# Substitutions in an antibody Fv against a bacterial ester cyclase

The binder covers a patch of helices and loops on a bacterial ester cyclase. At its center, a histidine sits among several aspartates. Arginines and a methionine near the N-terminus form one flank, and a helix running into a proline-containing loop forms the other.

Target sequence: MMSDEMTPNERLGRAYLAIFNDHDLDACDRLLTEDFVSHLRVGEVRGVEAFKALMTGFFEAFPDAHWTVDEWIFTEDRVVIRYHWEGTQQAAWLGIPPTHQRVRAEGLELLHVRDGRIFEVWNYSDLMGMAALLGAPEPLAISG

Starting Fv: VH: QVQLKESGPGLVAPSQSLSITCTVSGFSLKFAAVNWVRQPPGKGLEWLGMILTTGYTNYNSALKSRLSISKDNSKSQVFLKMNSLHTDDTARYYCARPGDGRSFYWGQGTTLTVSS VL: DIQMTQSPASLSASVGETVTITCRASGNVDDELAWYQQKQGKSPQLLVYYGSILADGVPSRFSGSGSGTQYSLKINSLQPEDFGSYYCQHHYGKLFTFGGGTKLEIK

Co-folded model of the target and the binder:
Amino acid sequence: MMSDEMTPNERLGRAYLAIFNDHDLDACDRLLTEDFVSHLRVGEVRGVEAFKALMTGFFEAFPDAHWTVDEWIFTEDRVVIRYHWEGTQQAAWLGIPPTHQRVRAEGLELLHVRDGRIFEVWNYSDLMGMAALLGAPEPLAISG
Amino acid sequence: QVQLKESGPGLVAPSQSLSITCTVSGFSLKFAAVNWVRQPPGKGLEWLGMILTTGYTNYNSALKSRLSISKDNSKSQVFLKMNSLHTDDTARYYCARPGDGRSFYWGQGTTLTVSS
Amino acid sequence: DIQMTQSPASLSASVGETVTITCRASGNVDDELAWYQQKQGKSPQLLVYYGSILADGVPSRFSGSGSGTQYSLKINSLQPEDFGSYYCQHHYGKLFTFGGGTKLEIK
């Protein structure tokens, strides 16, 4: 294998990850299409500027957040990222007041790619850890 | 076009404080982090710290007690402050930001000499 | 903080030779390792990123390899313009660390 080149989609996926790990919001203008949409568990975010605003709020809440990729899957027009992240909540997030608790969350993102840019993301975050911080009912468990 | 430029006092006496300014253009400090790196004459590169888009900072643990990084987004400026200077702090100081492939866009650097 | 141990600290070689510089991390850096070349009086310039990916415009005689905690930079068929200093650098958890550097002198 020639180790001196990534595939375009591998390069794109890693640049997308760097938005989160490097606070590289400036890259959104190059990586995302004008009609970009992100589907979150809590709603839809349309457009690059709205996505930057969402991420700014997240970074304020979890300034030390670090994403670790557990698995990459690359196809011709898709990038799938199975991940977990950890961080400490320093400001309000999704209506949760700052808890100063360390949070670990797992999830999966499906990136839809067109002409070397991301036009759609489906995010499937596990929010059960966040629900525990809100005083939600005890987490469900599999008996056995 | 991404550019970073450092400016500082050039010469400072021991025990005084350093203040270096990084002026950026071609991007907004609201949307990118900035790092500080130094290089003493004839020696290697040493990461000093960074300021994130939100103003949160991380520092090299060996220097943390003497460092402070801040910024003014509206002026496109990042500030490095270092207290209690020693002659060993003589170095070229760079500001840099992450670029594609997690590489850096580097400034030209500015030289600080700490001398009586 | 993850520590980077770079070796050798200095190296002398003739034009046309092949040289290898190594970098060891004290913990897994998940291939987020870069190699820089620095000519005297200049800012560092990227050669390799993600451990093995050649930056645009870098001659193919340069190559990076490794994974986990162990990485190498190889320069085949050394040219006069290759003398200078070389640094590995990693990025973990919003902290950056440079290796101690390797000074490459052409005989």

Binder residues carry the prefix VH or VL, target residues have none, and numbering is sequential along each chain. All structures and binding outcomes here are computed predictions, not measurements. Each variant is made from, and compared with, the best design so far, called the reference.

## 1. VH F31R

VH F31R is predicted to impair binding severely. In the reference, VH Phe31 of CDR-H1 lies against Leu25, Asp26 and Lys52, and its backbone hydrogen-bonds to those of Leu25 and Asp26. The variant gives no reliable pose, so its contacts are unknown. A positive charge may be unwelcome beside Lys52.

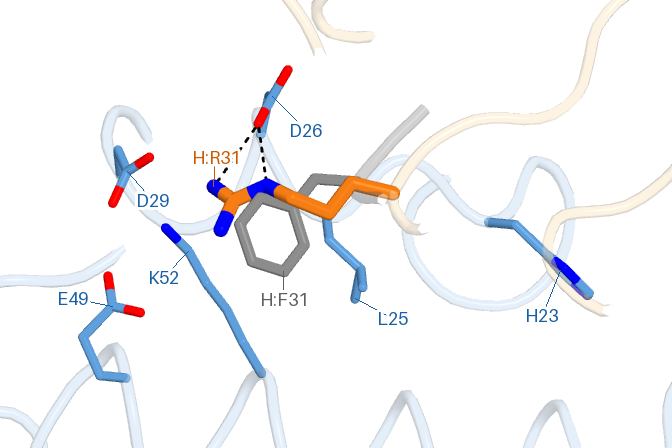
VH F31R near Leu25, Asp26 and Lys52, with the old side chain gray, the new one orange and target residues blue. The close-ups each come from a single predicted structure, whose polar contacts are dashed; the text counts only contacts that most of the models share.

## 2. VH F31S + VL K94P

Predicted effect on affinity, VH F31S + VL K94P: strongly detrimental. VH Ser31 keeps the backbone bond to Leu25 and hydrogen-bonds to Asp26, but no longer packs against Leu25 or Lys52. In CDR-L3, VL Lys94 bonds to the backbones of Asn21 and Ala65, whereas proline, which has no donor, rests on His66.

The pose shifts, VL Asp30 and VL Glu32 pair with Arg14, and VL His91 loses its hydrogen bond to Asp22. Either substitution could be responsible.

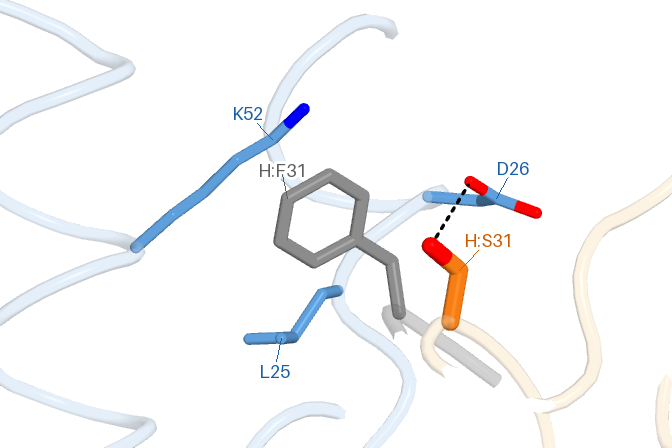
VH F31S beside target Leu25, Asp26 and Lys52.

## 3. VH T53S + VL I53V

With VH T53S + VL I53V introduced, modeled affinity holds steady. Serine keeps the hydroxyl of VH Thr53 in CDR-H2, along with its hydrogen bond and packing at His23. In CDR-L2, VL Val53 touches Arg11 where isoleucine touches Met6. Among other changes, the salt bridge from VH Asp100 to Arg30 disappears, while VH Arg102 gains packing on Ala18 and Asp22. Neither substitution is kept.

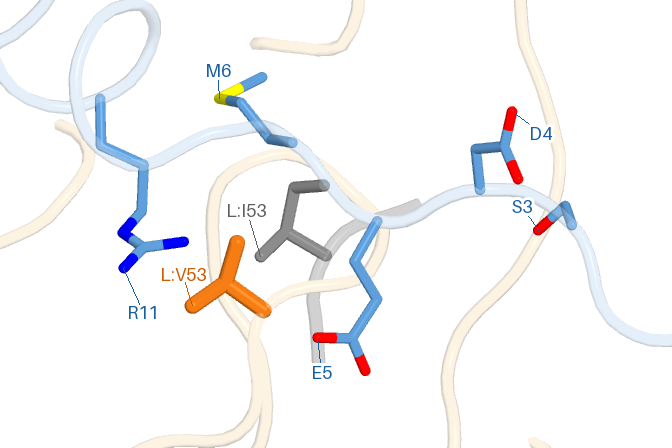
VL I53V near target Met6 and Arg11.

## 4. VH F31T + VH T53L

VH F31T + VH T53L is expected to weaken binding greatly. VH Thr31 stays on Leu25 and hydrogen-bonds to Asp26, but lacks the ring's contact with Lys52 and the backbone pairing with Asp26. VH Leu53 trades the hydrogen bond to His23 for packing across His23, Leu25 and Phe59. The missing phenylalanine is a plausible cause, though the pair does not isolate it.

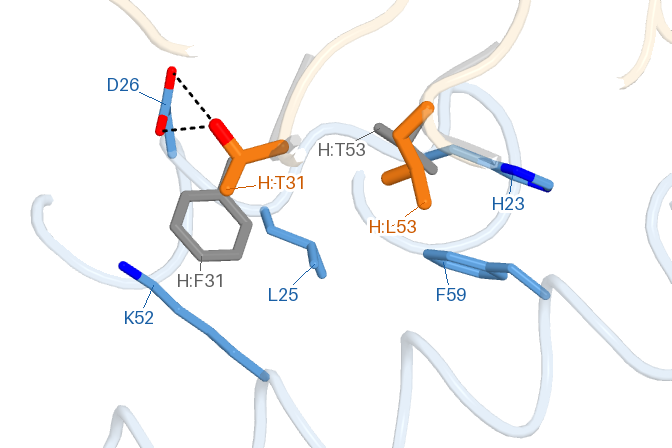
VH F31T + VH T53L among target His23, Leu25, Asp26, Lys52 and Phe59.

## 5. VH F31V

Computed effect on affinity, VH F31V: strongly detrimental. Valine still packs against Leu25 and Asp26 and keeps the backbone bond to Leu25, but the Lys52 contact and the backbone bond to Asp26 are gone. New packing of VL Lys94 on Asp64 does not compensate. Hydrophobicity alone seems insufficient here, and the reach and flat face of the ring probably matter.

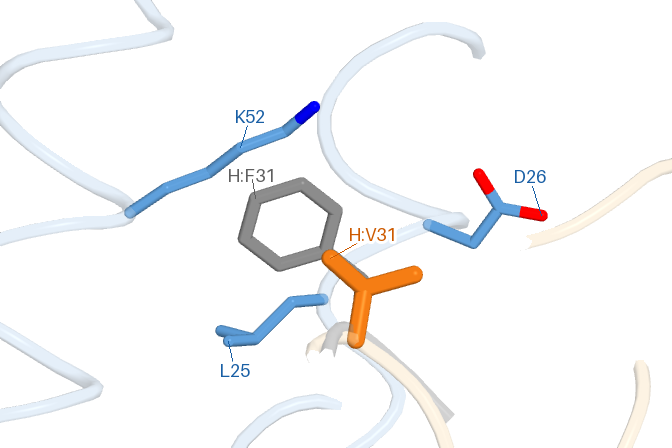
VH F31V with target Leu25, Asp26 and Lys52.

## 6. VH F27R + VL K94V

With VH F27R + VL K94V introduced, predicted affinity falls sharply. In the reference, VH Phe27 of CDR-H1 only grazes Asp26, while VL Lys94 bonds to the backbones of Asn21 and Ala65, which a valine side chain cannot do. The variant cannot be placed with confidence, so contacts do not reveal which substitution does the damage.

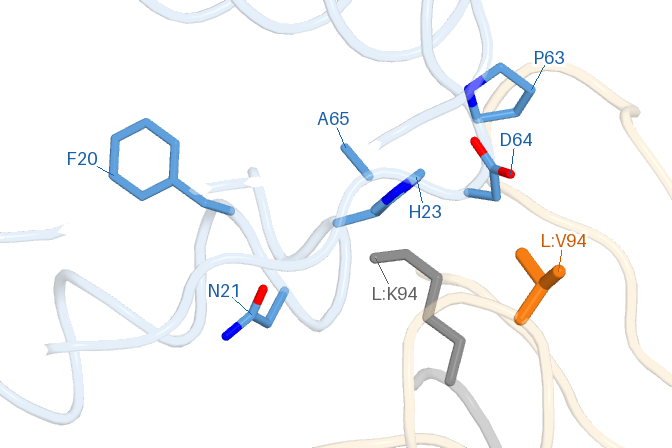
VL K94V near target Asn21, Asp64 and Ala65.

## 7. VH T53I + VH P98G

VH T53I + VH P98G is predicted to impair binding. VH Ile53 packs against Leu25, giving up threonine's contacts with His23. In CDR-H3, VH Pro98 rests on Asp22, whereas glycine makes no lasting contact and may loosen the loop. Both changes withdraw contact from the center of the patch, and their shares cannot be separated.

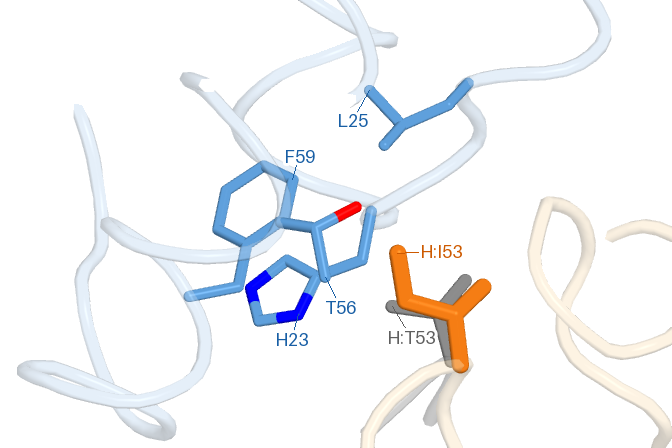
VH T53I beside target His23, Leu25 and Phe59.

## 8. VH L52W + VH Y56D

Expected effect on affinity, VH L52W + VH Y56D: strongly detrimental. Both sit in CDR-H2. Tryptophan extends leucine's His23 contact to Asp22, but aspartate hardly reaches Pro63, on which VH Tyr56 packs. VL His91 also loses its bond to Asp22. Aromatic rings suit proline, so losing that pairing may be costly, as may the added bulk or another negative charge near an acidic surface.

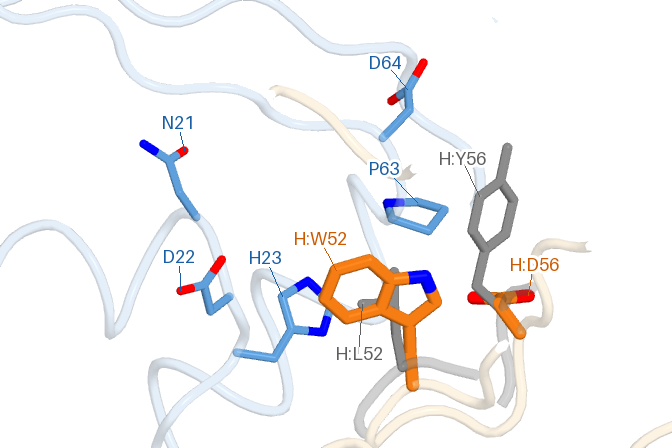
VH L52W + VH Y56D with target Asp22, His23, Pro63 and Asp64.

## 9. VL D31V

With VL D31V introduced, predicted affinity rises. VL Asp31 in CDR-L1 has no stable target contact, whereas valine packs against Met6, a suitable nonpolar partner. The pose shifts: VL Asp30 and VL Glu32 form salt bridges with Arg14, VL Tyr50 reaches Arg11, and VL Ile53 leaves Met6. The gain may come from the new packing, the repositioning or both. This variant replaces the starting design as the reference.

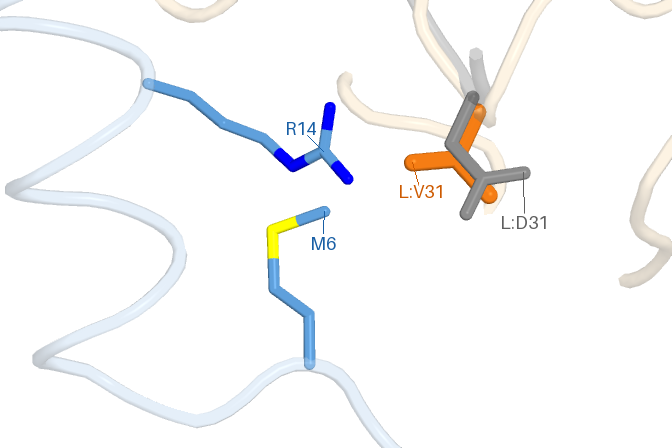
VL D31V near target Met6 and Arg14, with the old binder laid onto the new pose.

## 10. VL Y50N

VL Y50N is expected to impair binding severely. VL Tyr50 in CDR-L2 spreads over Met6, Arg11 and Arg14, while asparagine retains only Met6. The salt bridge from VL Glu32 to Arg14 also goes. An aromatic face can lie along an arginine side chain, and a small amide probably cannot replace that surface. Tyrosine stays.

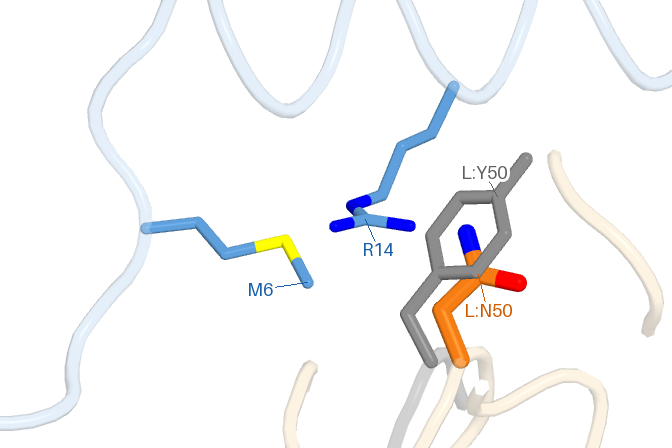
VL Y50N beside target Met6 and Arg14, with the old binder superposed on the new pose.

## 11. VH T54V + VH G99M

Predicted effect on affinity, VH T54V + VH G99M: beneficial. In CDR-H2, VH Val54 packs on Phe59 and Glu60 as threonine does, and a methyl in place of the hydroxyl may suit the Phe59 ring. In CDR-H3, VH Met99 brushes Asp24 and Arg30, where glycine has no persistent contact.

VH Pro98 gains packing on Asp22, and VH Asp100 gains a backbone hydrogen bond to Asp24, although their like charges come close. The salt bridges from VH Arg102 to Asp22 and VL Glu32 to Arg14 are lost, as is VL Tyr50's contact with Arg11. Neither substitution can be credited alone, and both enter the reference.

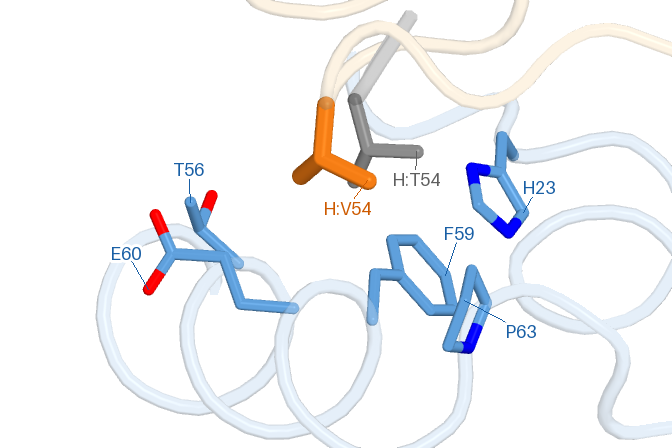
VH T54V next to target Phe59 and Glu60.

## 12. VL K94F

With VL K94F introduced, computed affinity stays about level. Phenylalanine gives up lysine's bonds to the Asn21 and Ala65 backbones and lies against Asp64. Meanwhile VL Tyr50 bonds to the Ala15 backbone and VL His91 to Asp22. The lysine appears replaceable, perhaps because these gains offset the loss. The reference is unchanged.

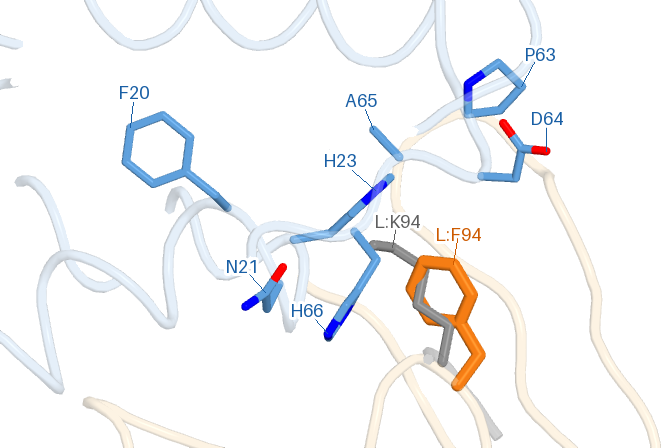
VL K94F among target Asn21, Asp64 and Ala65.

## 13. VH T53V + VL Y50F

VH T53V + VL Y50F is predicted to make little difference to binding. Each removes a hydroxyl. VH Val53 still packs on His23 without the hydrogen bond, and VL Phe50 loses the bond to the Arg14 backbone but lies against Arg14 and Met6. VL His91 gains a bond to Asp22. Set beside VL Y50N, this suggests that the ring matters more than its hydroxyl. Neither substitution is adopted.

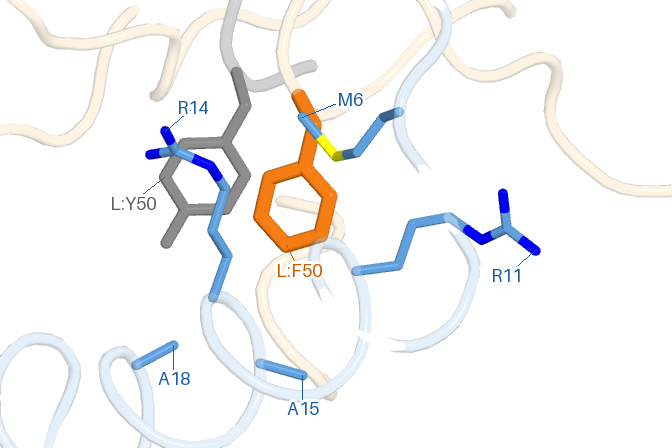
VL Y50F with target Met6, Arg11 and Arg14.

## 14. VH A32I + VL I53V

Effect on affinity, VH A32I + VL I53V: essentially none expected. VH Ala32 in CDR-H1 only skims His23, whereas isoleucine packs on Asp24. VL Val53 keeps isoleucine's contacts with Met6 and Arg11. Hydrogen bonds appear between the VH Ala33 and His23 backbones, from VL Tyr50 to the Ala15 backbone, and from VL His91 to Asp22. The contacts do not explain why these additions bring no gain, and the reference stands.

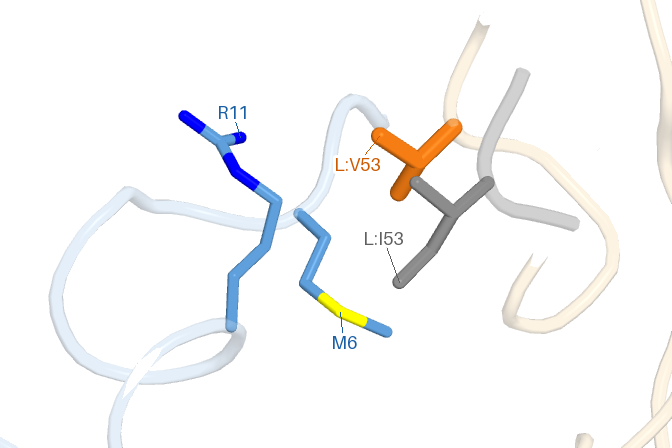
VL I53V beside target Met6 and Arg11.

## 15. VL S52T

With VL S52T introduced, modeled affinity holds steady. VL Ser52 in CDR-L2 just reaches Asp4, and threonine adds only a glancing touch on Met6. A conservative change at the rim probably alters too little to matter, and it is not kept.

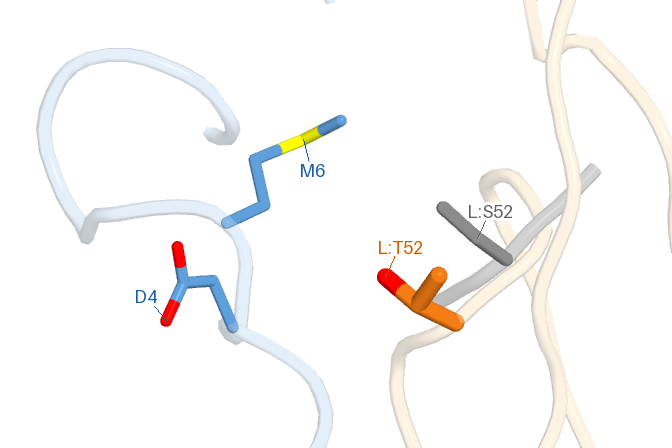
VL S52T near target Asp4 and Met6.

## The resulting design

The best design is variant 11, carrying VH T54V + VH G99M + VL D31V. It is predicted to bind far better than the starting Fv, and its interface is modeled with confidence.

Final Fv: VH: QVQLKESGPGLVAPSQSLSITCTVSGFSLKFAAVNWVRQPPGKGLEWLGMILTVGYTNYNSALKSRLSISKDNSKSQVFLKMNSLHTDDTARYYCARPMDGRSFYWGQGTTLTVSS VL: DIQMTQSPASLSASVGETVTITCRASGNVDVELAWYQQKQGKSPQLLVYYGSILADGVPSRFSGSGSGTQYSLKINSLQPEDFGSYYCQHHYGKLFTFGGGTKLEIK

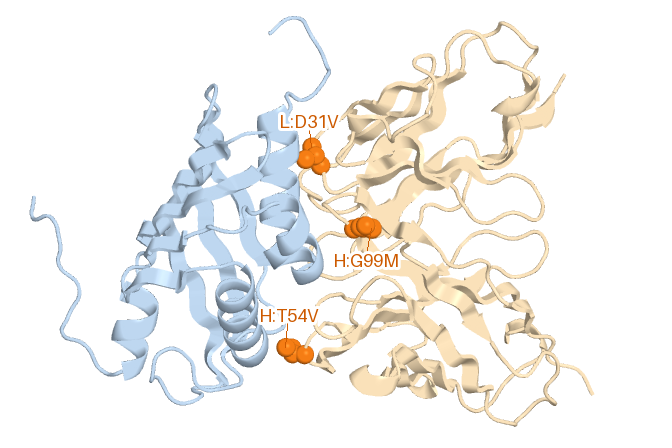
The final complex, with the target pale blue, the binder pale orange and the side chains that differ from the start as orange spheres.

## What this target wants from a binder

The predictions favor aromatic side chains at two positions. VH Phe31 spans Leu25, Asp26 and Lys52, and every variant that replaces it fares much worse. VL position 50 accepts tyrosine or phenylalanine against Arg14. Small or polar replacements are best avoided at both, as is arginine at VH position 31.

At the center, the favored design meets Asp24 and Asp26 with VH Arg97, and Arg30 with VH Asp100, though neither binder position is varied. VH Leu52 on His23, VH Tyr56 on Pro63 and VH Pro98 on Asp22 look worth keeping, on the evidence of paired substitutions only. VH position 53 tolerates the small threonine, serine or valine, while leucine and isoleucine appear only in unfavorable pairs. VL position 94 takes lysine or phenylalanine.

The predicted gains come with nonpolar side chains: valine at VL position 31 near Met6, and valine at VH position 54 against Phe59 together with methionine at VH position 99. Extra hydrogen bonds or salt bridges do not reliably help, so the predictions favor modest nonpolar changes that leave the aromatic contacts in place.